# Mutating a nanobody against a DUF2007 domain-containing protein

The target is a bacterial DUF2007 domain-containing protein.

Target sequence: MDKNIRIAVLNNEFEAQLLEAALNEQQIAHHLECYHDLAYDGIFQLQRGWGAVYASEADRLTVIQIIEEIRKIPQENDEIDN

Starting nanobody, numbered sequentially along the chain: EVQLVESGGGVVQPGGSLRLSCAASGSSFTLLAMAWYRQAPGKQRELVALIKSSGSTKSADSVKGRFTISRVNAKDTVYLQMNSLRPEDTALYYCYMLFEEEGNEVIYWGQGTLVTVSS

In silico complex, binder last:
């Protein structure tokens, strides 16, 4: 029986793809939900961002650390404006 | 504390049928959705079908017309009727229930029930 809590909102698909790859590499159980997936239409009302990552409470800090490392990576369209 | 009890997996021949079931107990929180996910060896867990608390459903394109998700009215029980099974449907099938617990989204996963489709 696994309980997953929302760890963080993810800003874009690039971030989500990198996070999924990193969590799989470290074999951390997780679930990503995209707010724009029509299967979930009406469930995640008016959420901002791409979606969210869910994982166990025990992995919360590890998942957050991985997200922080991903967010240090320059994005294609943001490096000039930031 | 919510507990999920899954059943119905097994070994079947191609073209066969199975019915998976999953029931939640101990829930006093608002149910938002129930679903079945599956994971084949070496692949990512993928959504098979979802039913919202409203009763509306969605299914993966790969199973449309073959699998039907349904629920027991007013209960936290979900079924997956699987017809015309194919070898590529072989996977560990997980029950998924999404609740709102005191303003937070919480997902409960079942232990998984194995479906093997082989001749």
């Amino acid at each position: 029986m696994d309980k997953n809590i929302r760890i963080a909102v993810l800003n874009n698909e690039f971030e989500a793809q990198l996070l999924e790859a990193a969590l799989n590499e470290q074999q951390i159980a997780h679930h990503l939900e995209c707010y724009h997936d029509l299967a979930y239409d009406g469930i995640f009302q008016l959420q901002r961002g791409w979606g969210a990552v869910y994982a166990s409470e025990a992995d919360r800090l590890t998942v957050i650390q991985i997200i922080e490392e991903i967010r240090k990576i320059p994005q294609e369209n943001d490096e000039i404006d930031n | 504390e919510v507990q999920l009890v899954e059943s119905g997996g097994g070994v079947v021949q191609p073209g066969g049928s199975l019915r998976l079931s999953c029931a939640a107990s101990g829930s006093s929180f608002t149910l938002l959705a129930m679903a079945w996910y599956r994971q084949a060896p070496g692949k990512q867990r993928e959504l098979v079908a979802l039913i919202k608390s409203s009763g509306s459903t969605k299914s993966a394109d790969s199973v449309k017309g073959r699998f039907t998700i349904s629920r027991v009215n007013a209960k936290d029980t979900v079924y997956l009727q699987m017809n015309s099974l194919r070898p590529e449907d072989t996977a560990l099938y997980y029950c998924y229930m999404l609740f709102e617990e005191e303003g937070n989204e919480v997902i409960y996963w079942g232990q998984g029930t194995l479906v093997t489709v082989s001749s």

All structures and changes in binding described here come from computation, not experiment.

## Trial 1: Tyr96→Leu/Tyr108→Phe

Q: In the nanobody's CDR3, Tyr96 rests against target Tyr40, and Tyr108 against target Lys3. What happens when they become leucine and phenylalanine, respectively?

A: The pair is predicted to be severely damaging, so the starting design remains the running best. No reliable bound structure emerges. One mutation removes an aromatic ring and the other only a hydroxyl, but this trial cannot separate their effects.

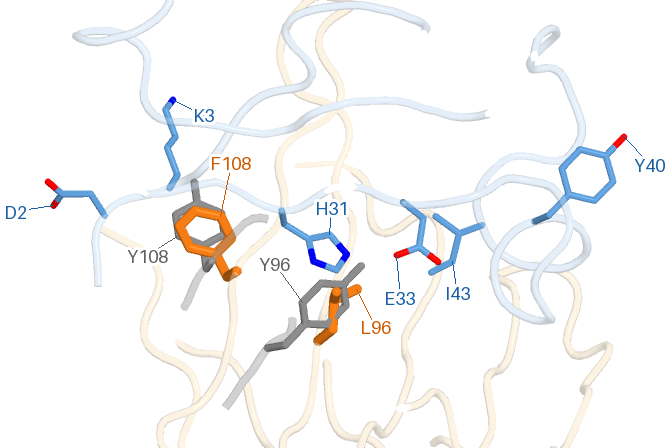
Tyr96→Leu/Tyr108→Phe, with old side chains in gray, new ones in orange, and target residues including Lys3 and Tyr40 in blue. The close-ups each come from a single predicted structure, whose polar contacts are dashed; only those that persist from model to model count as bonds in the text.

## Trial 2: Lys52→His/Ile107→Glu

Q: Lys52 in CDR2 hydrogen-bonds to the backbone of target Asp41 and touches target Ile43. Ile107 in CDR3 pairs backbone to backbone with target Asn4 and lies against target Tyr54. How do histidine at 52 and glutamate at 107 fare?

A: Together they are predicted to be damaging. The new contacts are uncertain. Histidine may lack lysine's reach, or glutamate may be costly to bury against an aromatic ring.

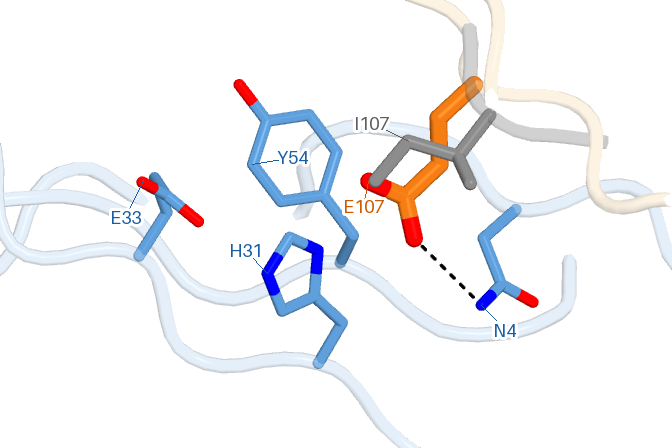
Ile107→Glu with target Asn4, His31, Glu33 and Tyr54.

## Trial 3: Tyr108→Gly

Q: Binder Tyr108 lies along target Lys3. What if glycine removes its side chain altogether?

A: This mutation is predicted to be damaging. The nanobody can no longer be placed with confidence. Glycine offers no surface for the lysine's hydrocarbon stem, and its flexibility may loosen the neighbouring backbone that pairs with the target.

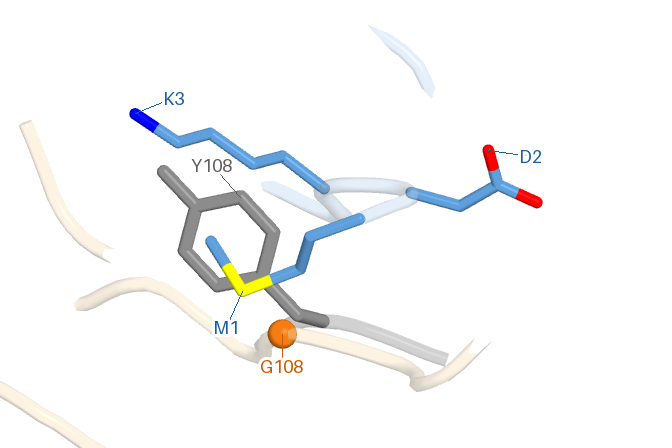
Tyr108→Gly beside target Met1, Asp2 and Lys3.

## Trial 4: Tyr108→Phe

Q: What if the same tyrosine, next to target Lys3, becomes phenylalanine?

A: The swap is predicted to be tolerated, leaving binding essentially unchanged, and is not carried forward. Phe108 still meets target Lys3 and also touches target Met1. Taken with the glycine result, this suggests that the ring is useful here and the hydroxyl dispensable.

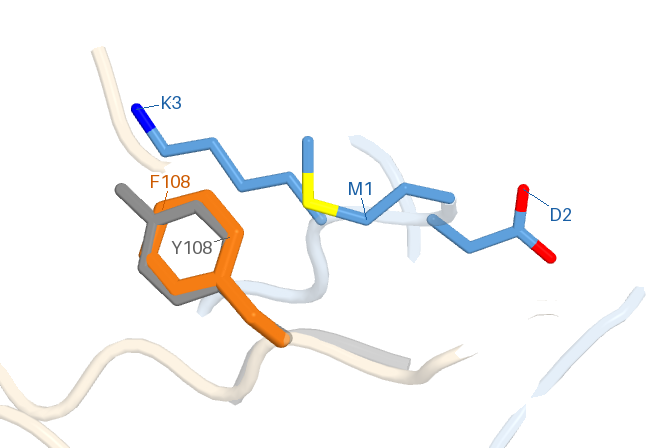
Tyr108→Phe beside target Met1, Asp2 and Lys3.

## Trial 5: Tyr96→Met

Q: Binder Tyr96 makes an aromatic contact with target Tyr40. How does flexible, nonpolar methionine do in its place?

A: Methionine is predicted to be damaging. The complex is too uncertain to assign contacts, but hydrophobicity alone appears insufficient to replace tyrosine's flat shape and polar tip.

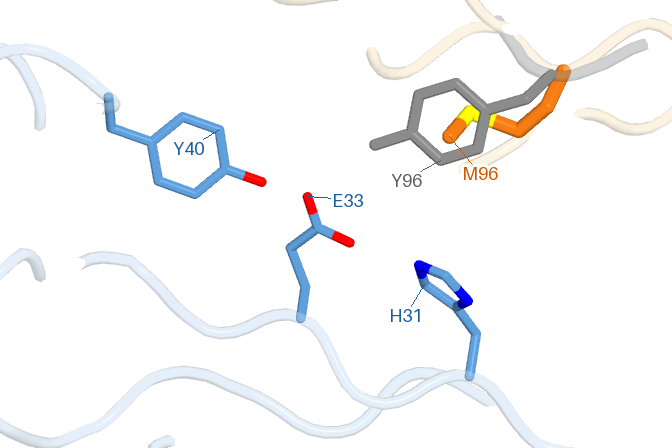
Tyr96→Met with target His31, Glu33 and Tyr40.

## Trial 6: Leu32→Ile/Tyr96→Ile

Q: Leu32 in CDR1 only grazes target Ile43, while binder Tyr96 leans on target Tyr40. What follows when both become isoleucine?

A: The combination is predicted to be severely damaging and yields no dependable binding arrangement. Given the methionine result, losing Tyr96 is the likelier cause, although a contribution from position 32 cannot be excluded.

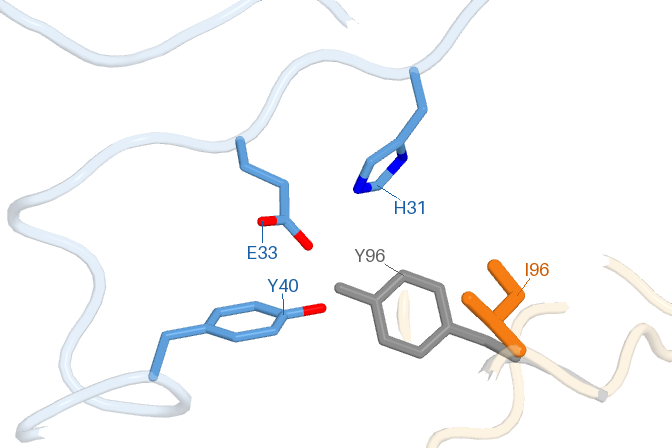
Tyr96→Ile, overlaid on the earlier design's pose, with target His31, Glu33 and Tyr40.

## Trial 7: Tyr96→Leu

Q: What does leucine do on its own in place of binder Tyr96, the partner of target Tyr40?

A: Even alone, it is predicted to be severely damaging. Its contacts cannot be established, but this mutation is enough to account for trial 1. Branched leucine may do worse than methionine because it is less able to adapt to the space tyrosine leaves.

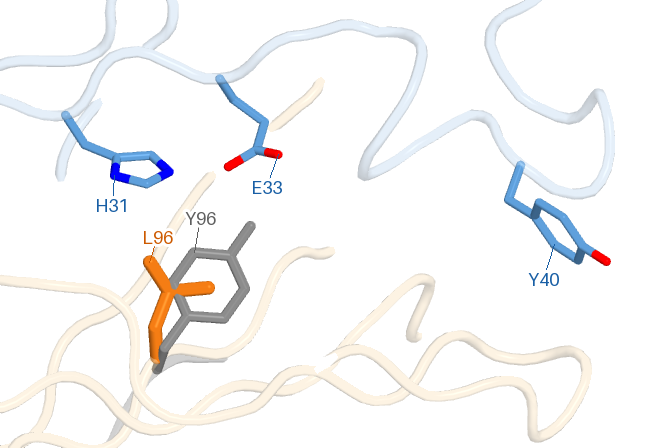
Tyr96→Leu with target His31, Glu33 and Tyr40.

## Trial 8: Tyr96→Phe/Tyr108→Leu

Q: Binder Tyr96, against target Tyr40, loses just its hydroxyl, while binder Tyr108, against target Lys3, becomes leucine. What is the effect?

A: These mutations are predicted to be damaging, and the bound geometry is unresolved. The hydroxyl at 96, the ring at 108 or both could matter, since neither mutation is tried alone.

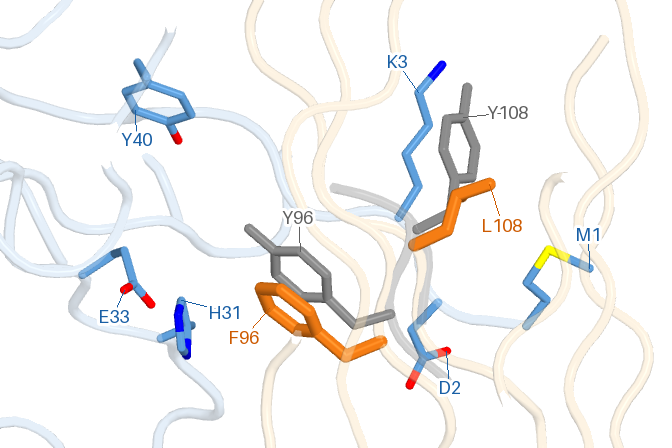
Tyr96→Phe/Tyr108→Leu with target residues including Lys3, Glu33 and Tyr40.

## Trial 9: Tyr96→Trp/Leu98→Ala

Q: In CDR3, Tyr96 touches target Tyr40 and Leu98 touches target Phe44. What comes of enlarging the first to tryptophan and trimming the second to alanine?

A: The change is predicted to be highly damaging, with no trustworthy model of the complex. Tryptophan might crowd its surroundings, and alanine might leave a gap beside the target.

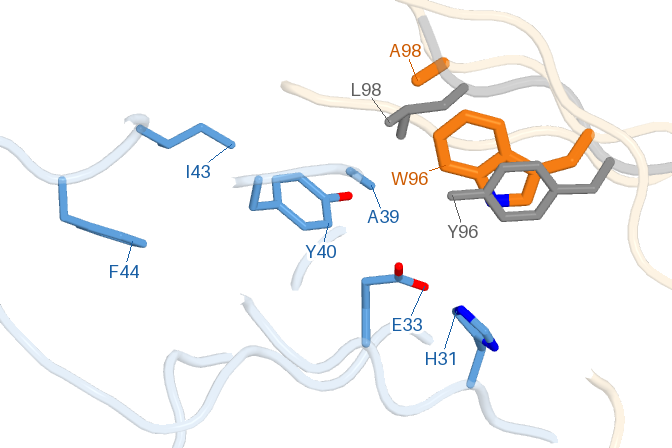
Tyr96→Trp/Leu98→Ala with target residues including Glu33, Tyr40 and Phe44.

## Trial 10: Tyr96→His/Glu105→Trp

Q: Binder Tyr96 contacts target Tyr40. Glu105, also in CDR3, forms a salt bridge with target Arg6, touches target Phe44 and hydrogen-bonds to target Tyr54. How do histidine at 96 and tryptophan at 105 fare?

A: This pair is predicted to be severely damaging. Where the nanobody would sit is unclear. Tryptophan cannot keep the salt bridge, and histidine is smaller than tyrosine, so either could contribute.

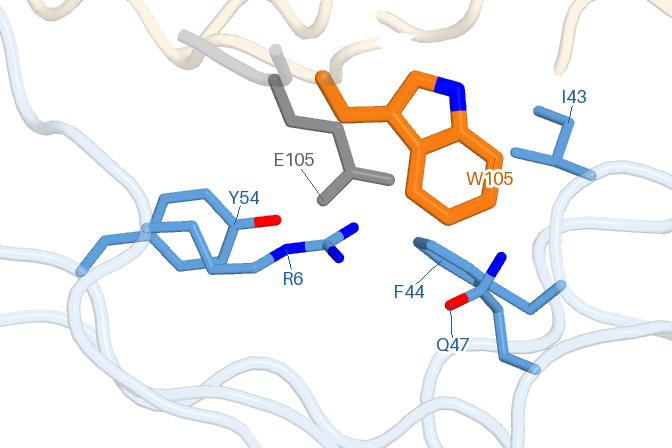
Glu105→Trp with target residues including Arg6, Phe44 and Tyr54.

## Trial 11: Ser53→Ala

Q: Ser53 in CDR2 has no lasting contact with the target. What happens when it becomes alanine?

A: Alanine is predicted to be tolerated, with no appreciable change, and the starting design stays the running best. Ala53 makes no consistent contact either, which probably explains why the hydroxyl matters so little.

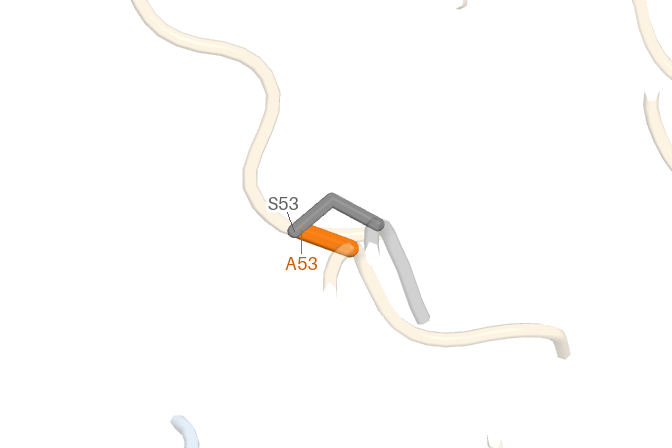
Ser53→Ala, with no target residue near enough to show.

## Trial 12: Met34→Gln/Phe99→Tyr

Q: Neither Met34 in CDR1 nor Phe99 in CDR3 consistently touches the target. What results from the more polar glutamine and tyrosine?

A: The pair is predicted to be advantageous, and both mutations enter the running best. Neither new residue steadily engages the target, so contacts do not explain the gain. An indirect effect on loop shape is possible, but neither mutation can be credited separately.

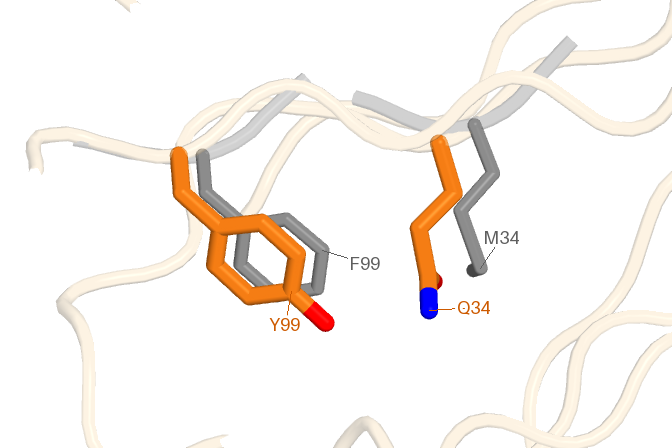
Met34→Gln/Phe99→Tyr, with no target residue near enough to show.

## Trial 13: Val106→Asn

Q: In the new running best, CDR3 Val106 sits against target Lys3. How does asparagine compare?

A: It is predicted to be severely damaging, and no clear binding mode remains. Valine favors an extended backbone and offers a nonpolar surface to the lysine's stem. Asparagine does both poorly, so it may disturb the pairing of CDR3 with the target's first strand.

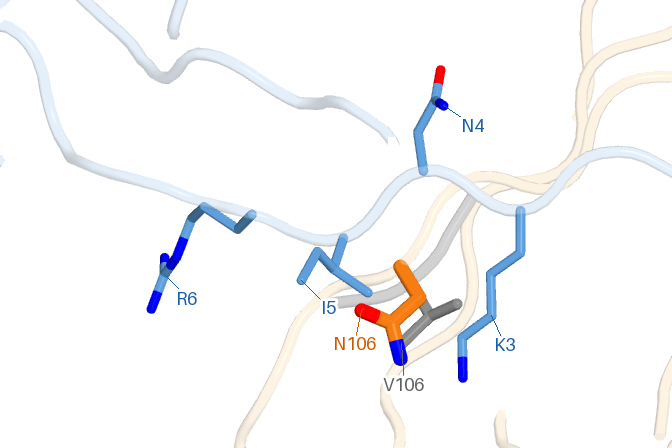
Val106→Asn alongside target Lys3, Asn4, Ile5 and Arg6.

## Trial 14: Leu98→Lys

Q: Binder Leu98 makes a hydrophobic contact with target Phe44. What happens with positively charged lysine there?

A: Lysine is predicted to be strongly advantageous and joins the running best. Lys98 forms a salt bridge with target Glu33, and both hydrogen-bonds to and lies against target Tyr54. Elsewhere, binder Tyr96 now touches and hydrogen-bonds to Glu33, and binder Asn104 gains a hydrogen bond to the backbone of target Arg6.

Lysine probably suits this site because its stem preserves nonpolar contact while its amine reaches an acidic group that leucine cannot complement. The gains at other positions suggest that the surrounding interface also adjusts.

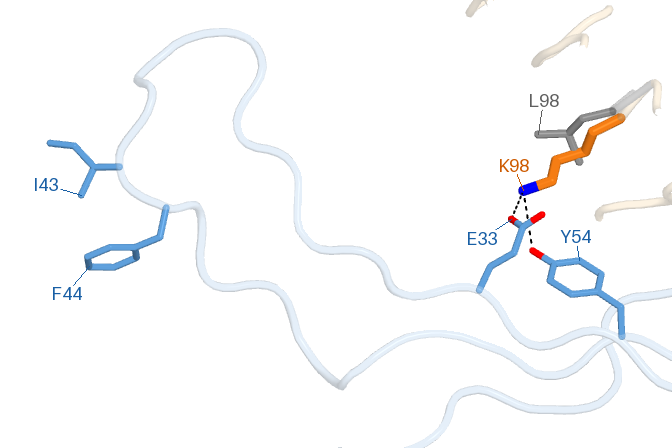
Leu98→Lys with target Glu33, Ile43, Phe44 and Tyr54.

## Trial 15: Ile107→Pro

Q: Binder Ile107 hydrogen-bonds through its backbone to that of target Asn4 and rests on target Tyr54. What does proline do here?

A: Proline is predicted to be highly damaging, leaving no reliable picture of the interface. It lacks a backbone amide hydrogen and restricts the chain's shape, so it probably interrupts the strand pairing.

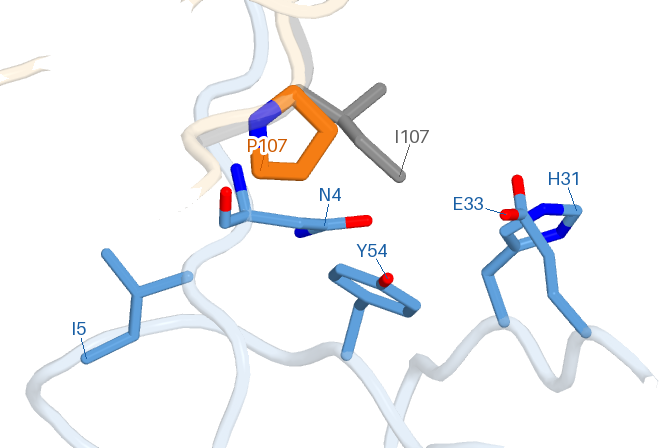
Ile107→Pro, overlaid on the earlier design's pose, with target residues including Asn4 and Tyr54.

## Trial 16: Glu105→Val

Q: Binder Glu105 now engages target Arg6 through backbone pairing, close packing and a salt bridge, and it hydrogen-bonds to target Tyr54. How does valine fare?

A: The mutation is predicted to be damaging and is not kept. Val105 retains the backbone pairing and touches both target residues, but the salt bridge and the hydrogen bond to Tyr54 disappear. Binder Lys98 also loses its contacts with Tyr54, and binder Asn104 its bond to the Arg6 backbone. The carboxylate therefore seems to help organize a wider polar network.

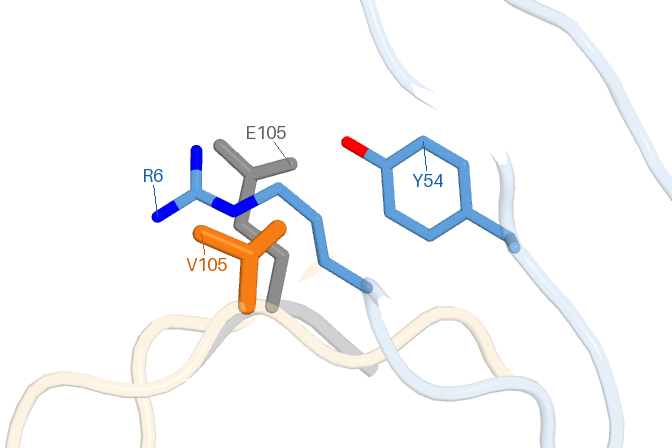
Glu105→Val with target Arg6 and Tyr54.

## The overall best design

The best design carries Met34→Gln/Phe99→Tyr/Leu98→Lys. Together these are predicted to be strongly advantageous over the start, and the interface is modelled with confidence.

Final sequence: EVQLVESGGGVVQPGGSLRLSCAASGSSFTLLAQAWYRQAPGKQRELVALIKSSGSTKSADSVKGRFTISRVNAKDTVYLQMNSLRPEDTALYYCYMKYEEEGNEVIYWGQGTLVTVSS

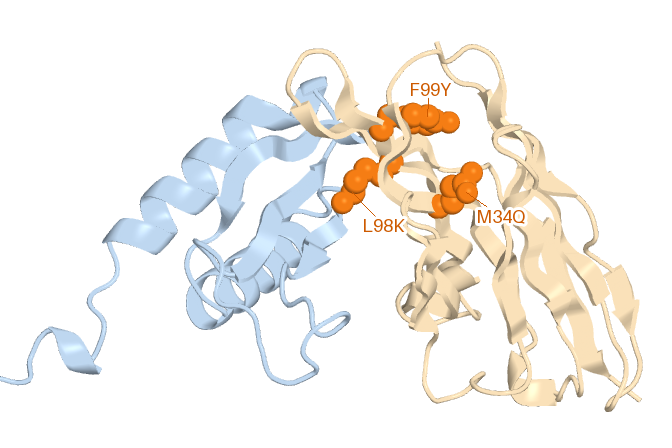
The final complex, with the target in pale blue, the nanobody in pale orange and the mutated side chains as orange spheres.

## What this target wants from a binder

The predictions favor an extended segment running along the target's first strand, with the backbones of binder Glu105, Ile107 and framework Trp109 pairing with target Arg6, Asn4 and Asp2, respectively. Target Lys3 is met by nonpolar Val106, an aromatic ring at 108 (tyrosine or phenylalanine) and a salt bridge from binder Glu101. Framework Tyr37 and Trp109 rest on target His31, although neither they nor Glu101 are varied here.

They also favor complementary charges around target Tyr54: lysine at binder position 98 for target Glu33, and glutamate at 105 for target Arg6. Tyrosine is preferred at 96, where it finally hydrogen-bonds to Glu33, and every trial replacing it is predicted to be damaging. Binder Gln34 and Tyr99 are favored as a pair, for reasons the contacts do not reveal.

The predictions argue against proline at 107, asparagine at 106, glycine at 108, aliphatic side chains at 96 and removing the negative charge at 105.